The target was an ArnR1-like winged helix-turn-helix domain-containing protein from Methanomicrobiales.

Target sequence, possibly one domain of the protein: MNDPGMEEQIFETAIRMQLCGKKTLEMTFSPRRIRVLLPPKRMLASESQVPVSKVTAFLAEMEQKNLIHAEQRGGMWSTEKGNRIIAGLLATKYRKEAAEVLGETVLRDLLKRL

Starting nanobody, numbered sequentially along the chain: QVQLQESGGGLVQAGGSLRLSCAASAALSEFDWVGWYRQAPGKERAAAAAASSDGYTIAADSVKGRFTISRDNAKNTVYLQMNSLKPEDTAVYYCAAILFEEPPYFYWGQGTQVTVSS

In silico complex, binder last:
């Protein structure tokens, strides 16, 4: 994979799997922070048709860039910086699917806060 | 009020190339995302390609590998390079600028027609 937007591809795969597949988007909300849960790396690898070792390297690089954060109790979550990429996906490529899952009002509020 | 002005549309043969330009009245760095939407006859407007201020890009699956978005911050201009054009790419192309924190959230250009003949 030699696409310079690999971070967007990981977030895109995560968003597609949730919105188009499961019809859900799993998040936590607090007054100053919203976090979006990423699927496990093996599922990301399978969905994107990329070896698990390569996804692992991309996730490590994304964590180094403060785009995602691995929680002590499990799960890989988006950061504030990563949320800007996710917001772009929800506002552009996956807007229809996001509106179907969240409703237009909730989607608009989410885009303002991400 | 932000103004966006598209140019570069026109008639092109299938397999050909075209470059769209969008000049913004404000610095591109002030927007979270800038990009291009298109509306084909009988269809809803949909995102074709977009770029963030941090350099991340998003493209619709139907145009991946064929369309490239780029920015010239010094000229406040965003470009869409369209290669290997197909009749299915025929649409009105709209420049868009997105600022998530303030209404109206989306700023739109007037649109430029791209027609791809077989």
């Amino acid at each position: 994979m030699n696409d310079p937007g690999m971070e967007e591809q990981i977030f895109e795969t995560a968003i597609r799997m949730q919105l188009c597949g499961k019809k859900t988007l799993e998040m936590t909300f607090s007054p100053r922070r919203i976090r979006v849960l990423l699927p496990p790396k093996r599922m990301l690898a399978s969905e994107s048709q990329v070896p698990v070792s390569k996804v692992t390297a991309f996730l490590a690089e994304m964590e180094q860039k403060n785009l995602i954060h691995a929680e002590q109790r499990g799960g890989m979550w988006s950061t504030e910086k990563g949320n800007r990429i996710i917001a772009g996906l929800l506002a552009t490529k996956y807007r229809k699917e996001a509106a179907e899952v969240l409703g237009e009002t909730v989607l608009r509020d989410l885009l303002k806060r991400l | 009020q932000v103004q966006l002005q598209e140019s570069g549309g026109g008639l092109v043969q299938a397999g050909g190339s075209l470059r769209l330009s969008c000049a913004a009245s404000a610095a591109l760095s002030e927007f979270d995302w800038v990009g291009w939407y298109r509306q084909a006859p009988g269809k809803e407007r949909a995102a074709a390609a977009a770029a963030s201020s941090d350099g991340y890009t998003i493209a619709a699956d139907s145009v991946k590998g064929r369309f490239t978005i780029s920015r010239d911050n010094a000229k406040n201009t965003v470009y869409l390079q369209m290669n290997s054009l197909k009749p299915e790419d025929t649409a009105v192309y709209y420049c868009a600028a997105i600022l998530f924190e303030e209404p109206p959230y989306f700023y739109w250009g007037q649109g430029t027609q791209v027609t791809v003949s077989s």

Every structure and outcome here was computed, and none was confirmed by experiment.

We began with arginine in place of Thr57, in the nanobody's CDR2. The threonine had no contacts we could trust, because the starting design had no reliable pose. The modelled interface improved greatly, and this became the running best. Arg57 lay against the target's Pro4 and made a backbone hydrogen bond to its Glu8. A long, positive side chain plausibly suited this acidic end of the target, although no salt bridge appeared.

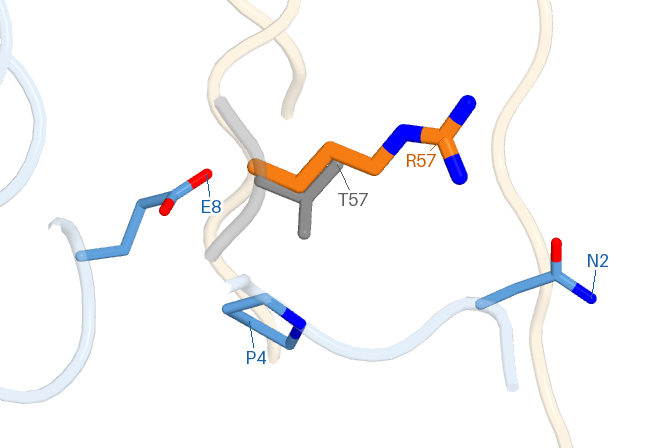
Arginine in place of Thr57 near target Asn2, Pro4 and Glu8, with the old side chain gray, the new one orange and target residues blue. Here and below, any dashes link polar atoms that lie close in one sampled model; only those that persist from model to model count as bonds in the text.

The second trial put glutamate in place of Asp54, a CDR2 residue that formed a salt bridge with the target's Arg84. Predicted binding was essentially unchanged, and the running best stood. Glutamate made the same bridge, so either length of acid seemed able to reach.

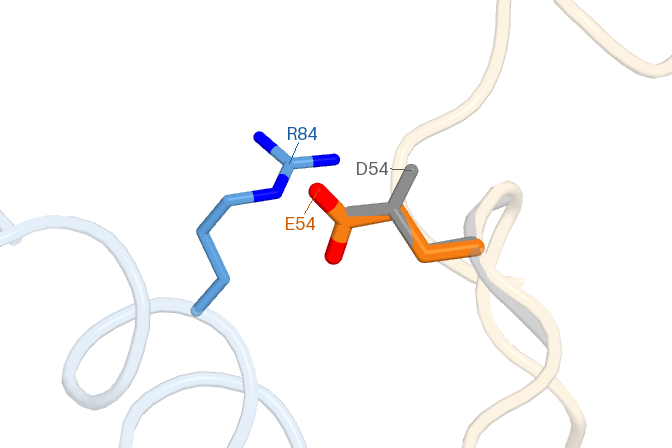
Glutamate in place of Asp54, beside target Arg84.

Next came asparagine in place of Leu99, a CDR3 residue with no consistent hold on the target. The variant scored level with the running best and was set aside. Asparagine found no steady partner either, which probably explained the indifference.

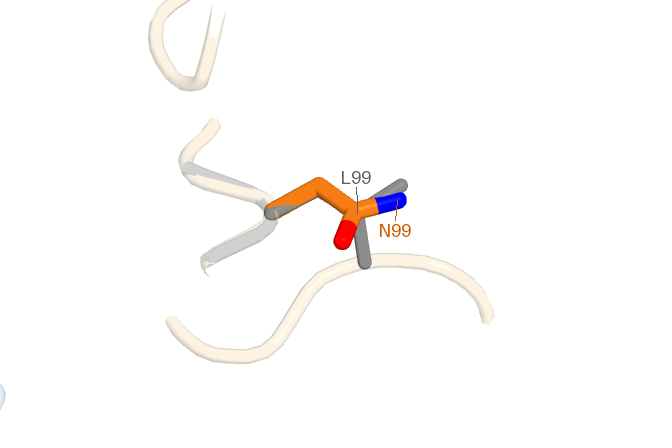
Asparagine in place of Leu99, with no target residue near enough to draw.

Trial four made two CDR3 mutations, tyrosine in place of Phe100 and leucine in place of Tyr105. Phe100 had packed against the target's Ala87, Ala91 and Leu111, while Tyr105 lay along Arg108 and Lys112, hydrogen bonding to the lysine. The modelled interface deteriorated sharply, leaving no dependable pose. A hydroxyl may have been unwelcome on that nonpolar patch, but the loss of Tyr105 could also have been responsible.

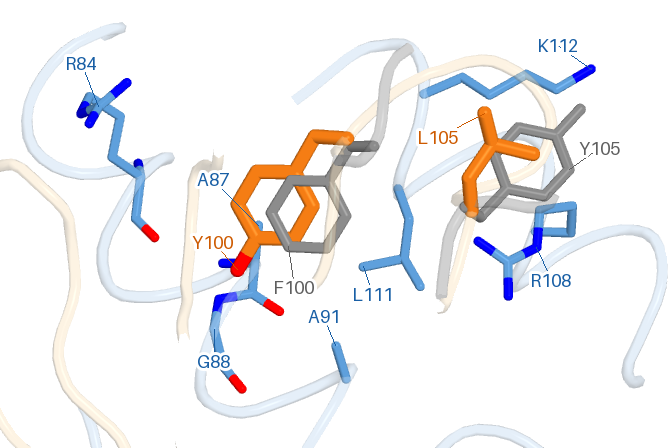
Tyrosine in place of Phe100 and leucine in place of Tyr105, overlaid on the earlier pose near target Ala87, Ala91, Arg108, Leu111 and Lys112.

We then tried aspartate in place of Pro103, another CDR3 residue without a steady contact. This was predicted to strengthen binding, and it joined Arg57 in the running best. Asp103 formed a salt bridge with the target's Arg108, the likely source of the gain. The binder's Tyr105 also traded its packing on Lys112 for Leu111, and Arg57 gained a hydrogen bond to the backbone of target Met1.

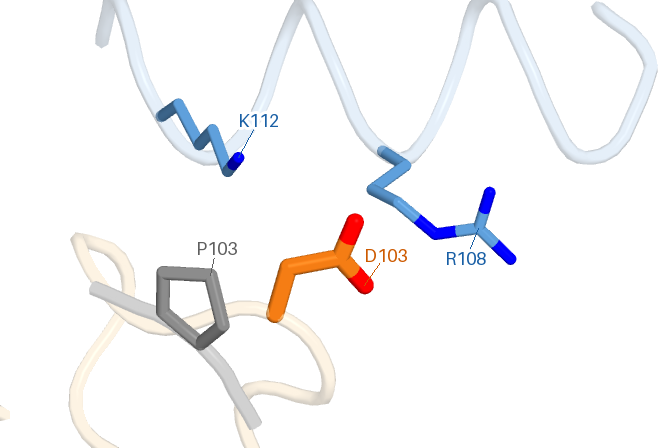
Aspartate in place of Pro103, near target Arg108 and Lys112.

Trial six combined methionine in place of Ile58 with serine in place of Phe100. Ile58, in CDR2, had rested on the target's Gly88, Leu89 and Lys93, and Phe100 on Ala87, Ala91 and Leu111. The pair scored far below the running best. No reliable pose remained, and with two hydrophobic contacts altered at once, this trial alone could not assign the blame.

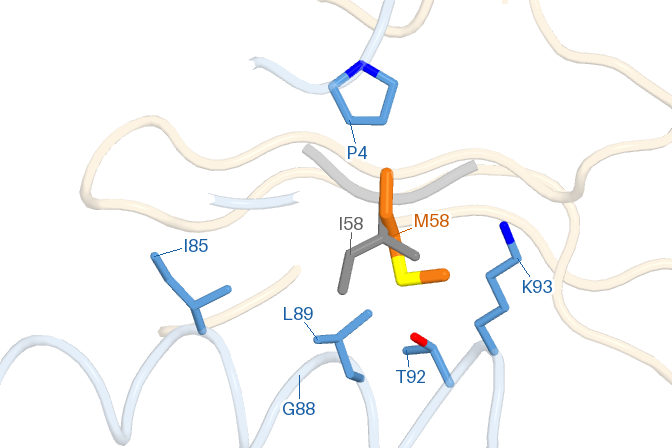
Methionine in place of Ile58, overlaid on the earlier pose near target Gly88, Leu89 and Lys93.

Trial seven tested serine in place of Phe100 alone, removing the ring that covered those two target alanines and the leucine. Predicted binding was much weaker, again without a trustworthy pose. Serine was therefore enough to do the damage. Alanines leave room on a helix for a flat ring to settle, and a small polar side chain presumably left that surface uncovered.

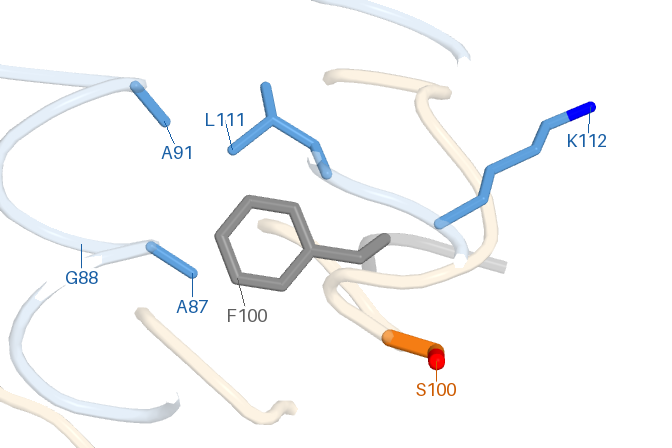
Serine in place of Phe100, overlaid on the earlier pose near target Ala87, Ala91 and Leu111.

Back in CDR2, we tried aspartate in place of Tyr56, which had packed against the target's Glu8 and Ile85. The mutation was computed to be highly unfavorable. The variant had no well-defined pose, probably because it had lost the ring's packing and brought a negative charge near Glu8.

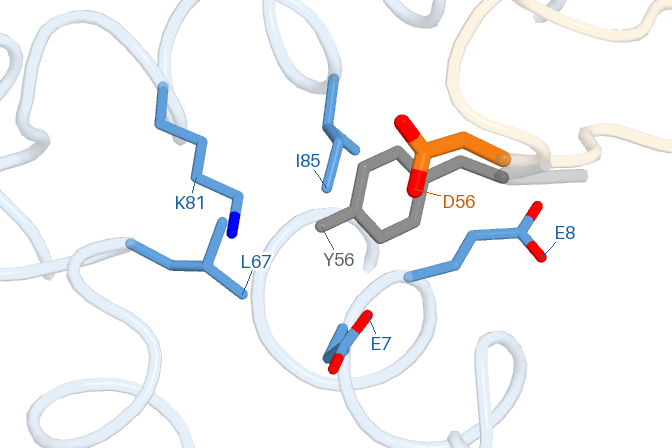
Aspartate in place of Tyr56, near target Glu7, Glu8, Lys81 and Ile85.

Trial nine paired valine in place of Ile58 with serine in place of Tyr105. The isoleucine had touched the target's Gly88, Leu89 and Lys93, and the tyrosine its Leu111. Together they were predicted to weaken binding greatly. Val58 kept only Lys93, Ser105 just grazed Lys112, and the nanobody shifted, losing the bridge from Asp54 to target Arg84. Shrinking both side chains may have loosened the fit, though their shares could not be separated.

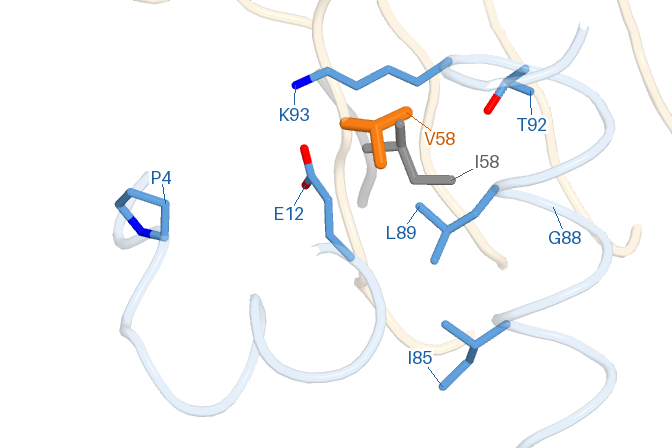
Valine in place of Ile58, near target Gly88, Leu89 and Lys93.

Then came tryptophan in place of Asp103, the salt-bridge partner of the target's Arg108. The modelled interface deteriorated. Trp103 packed against that arginine, and new hydrogen bonds appeared elsewhere, but these apparently did not make up for the charge pair.

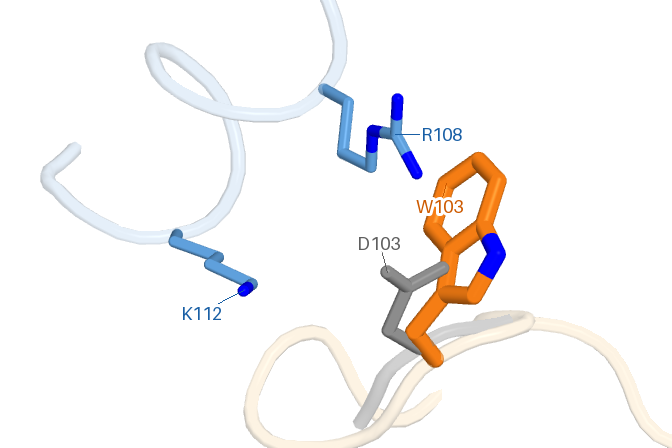
Tryptophan in place of Asp103, near target Arg108 and Lys112.

Trial eleven put leucine in place of Gly55, in CDR2, and phenylalanine in place of Ile98, in CDR3. The glycine had only brushed the target's Glu8, and the isoleucine its Ala91 and Thr92. This variant scored below the running best. Leu55 still scarcely reached Glu8, while Phe98 now packed on both its neighbors, so the contacts did not explain the decline.

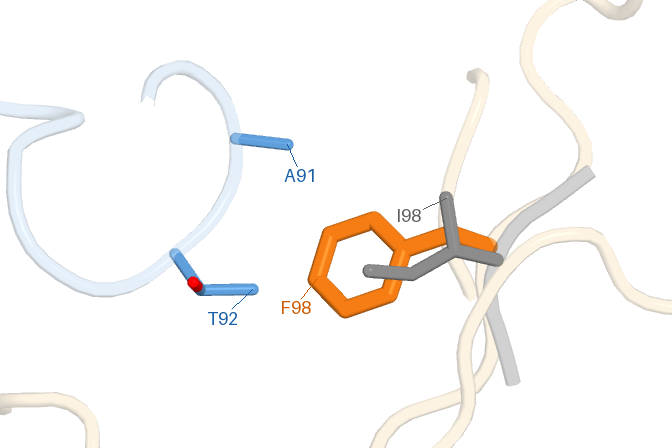
Phenylalanine in place of Ile98, near target Ala91 and Thr92.

Next we took phenylalanine in place of Tyr56, which lay on the target's Glu8 and Ile85, with threonine in place of Asp103, which paired with Arg108. Predicted binding was weaker. Phe56 kept both contacts and added Leu67 and Lys81, while Thr103 exchanged the salt bridge for a hydrogen bond to Lys112. The missing charge was the likelier cause, given the tryptophan result, but Phe56 was never tested alone.

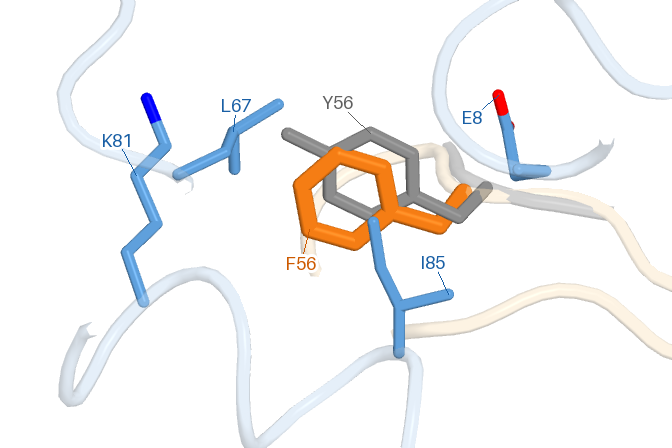
Phenylalanine in place of Tyr56, among target Glu8, Leu67, Lys81 and Ile85.

Trial thirteen had threonine in place of Arg57 and glutamine in place of Tyr105. Arg57 had engaged the target's Met1, Pro4 and Glu8, and Tyr105 its Leu111. The combination was computed to be unfavorable. Gln105 packed on Arg108 and hydrogen bonded to its backbone, but Thr57 hardly touched Glu8, and the binder's Ala59, Gly65 and Thr68 let go of the target's N-terminus. That suggested arginine had helped secure this edge of the interface.

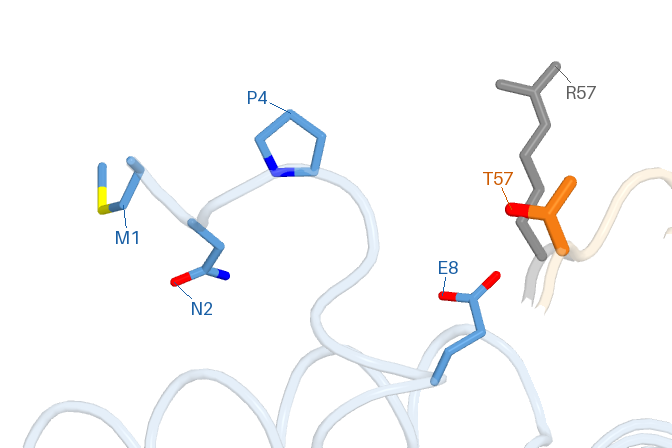
Threonine in place of Arg57, near target Met1, Asn2, Pro4 and Glu8.

We then tried valine in place of Ser53, a CDR2 residue with no steady contact, and aspartate in place of Tyr105, which rested on the target's Leu111. The modelled interface improved, and both mutations entered the running best. Val53 found no regular partner. Asp105 bridged to the target's Arg95 and Arg108, despite sitting near Glu104. The binder's Pro104 also packed on Arg108 and Leu111 and made a backbone hydrogen bond to Arg95. The new charge pairs were the plausible explanation, though neither mutation was isolated.

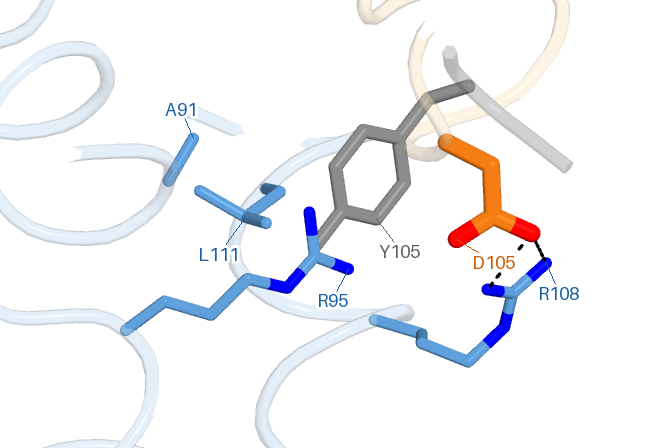
Aspartate in place of Tyr105, near target Ala91, Arg95, Arg108 and Leu111.

Trial fifteen brought leucine in place of Arg57 and tryptophan in place of Phe100. The arginine had contacted the target's Met1, Asn2, Pro4 and Glu8, and the phenylalanine its Ala87, Ala91 and Leu111. Predicted binding was far weaker. Leu57 kept only Pro4 and Glu8. Trp100 covered the same patch, but the binder's Asp103 lost its bridge, and Pro104 lost Arg95 and Leu111. The larger ring may have displaced CDR3, although the leucine could have contributed too.

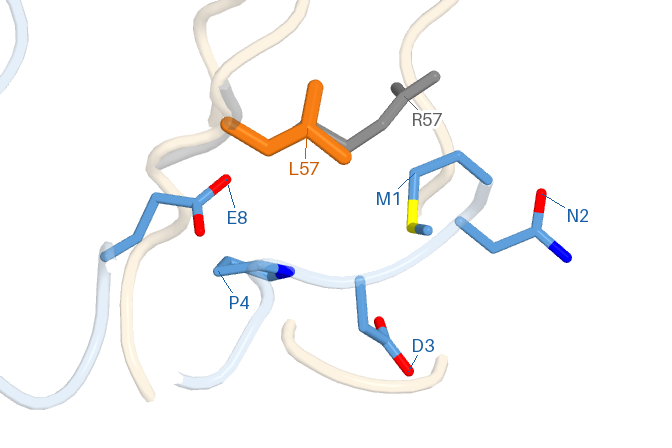
Leucine in place of Arg57, near target Met1, Asn2, Pro4 and Glu8.

Trial sixteen combined glutamate in place of Asp54, which bridged to the target's Arg84, with asparagine in place of Leu99, which had no steady contact. The pair scored above the running best and was kept. Glu54 preserved the bridge and Asn99 still had no partner, but Asp32, in the binder's CDR1, now packed against Arg84 and formed a second bridge to it. That may have explained the gain. Each mutation had been neutral alone in an earlier design, so the benefit could have come from their pairing or from the intervening changes.

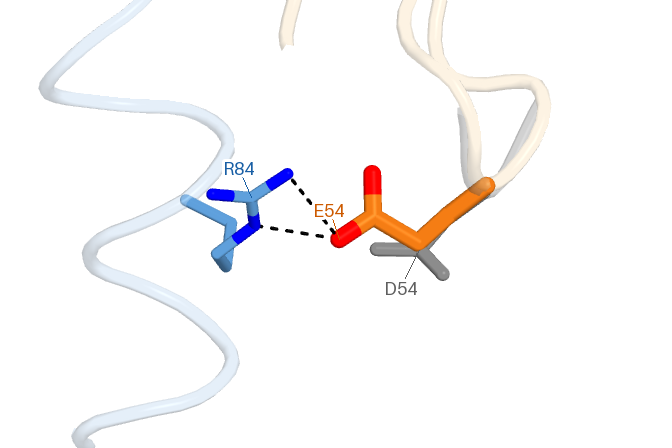
Glutamate in place of Asp54, next to target Arg84.

That design was the best overall, scoring far above the start with a confidently modelled interface. It carried Val53, Glu54, Arg57, Asn99, Asp103 and Asp105.

Final sequence: QVQLQESGGGLVQAGGSLRLSCAASAALSEFDWVGWYRQAPGKERAAAAAASVEGYRIAADSVKGRFTISRDNAKNTVYLQMNSLKPEDTAVYYCAAINFEEDPDFYWGQGTQVTVSS

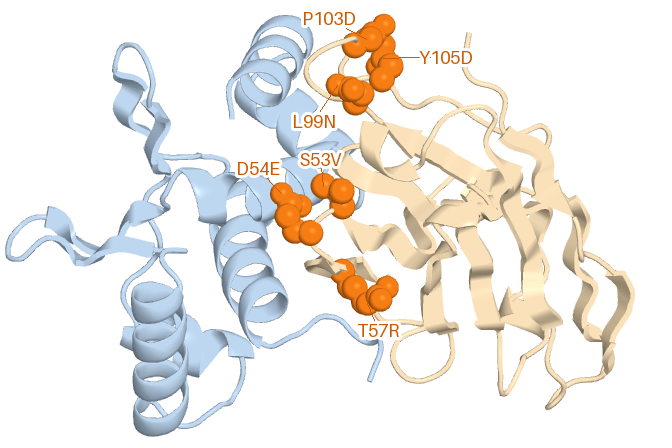
The final complex, with the target pale blue, the binder pale orange and side chains that differ from the start as orange spheres.

So what did this target want? The predictions favored a hydrophobic center, with the binder's Phe100 on target Ala87, Ala91 and Leu111, and an aromatic ring at binder position 56 against Ile85. Ile58 lay on Gly88, Leu89 and Lys93, and was changed only alongside other mutations. Around that center, they favored acids facing the target's arginines: binder positions 32 and 54 at Arg84, 103 at Arg108, and 105 at both Arg95 and Arg108. At the target's N-terminus they favored arginine at binder position 57, with framework contacts nearby.

They disfavored serine at 100, aspartate at 56 and giving up the negative charge at 103. Tyrosine or tryptophan at 100, and added bulk at 55 and 98, also fared poorly, though only in pairs. Extra contacts were no guarantee of stronger predicted binding, and the favored designs kept the nonpolar center covered while matching the charges around it.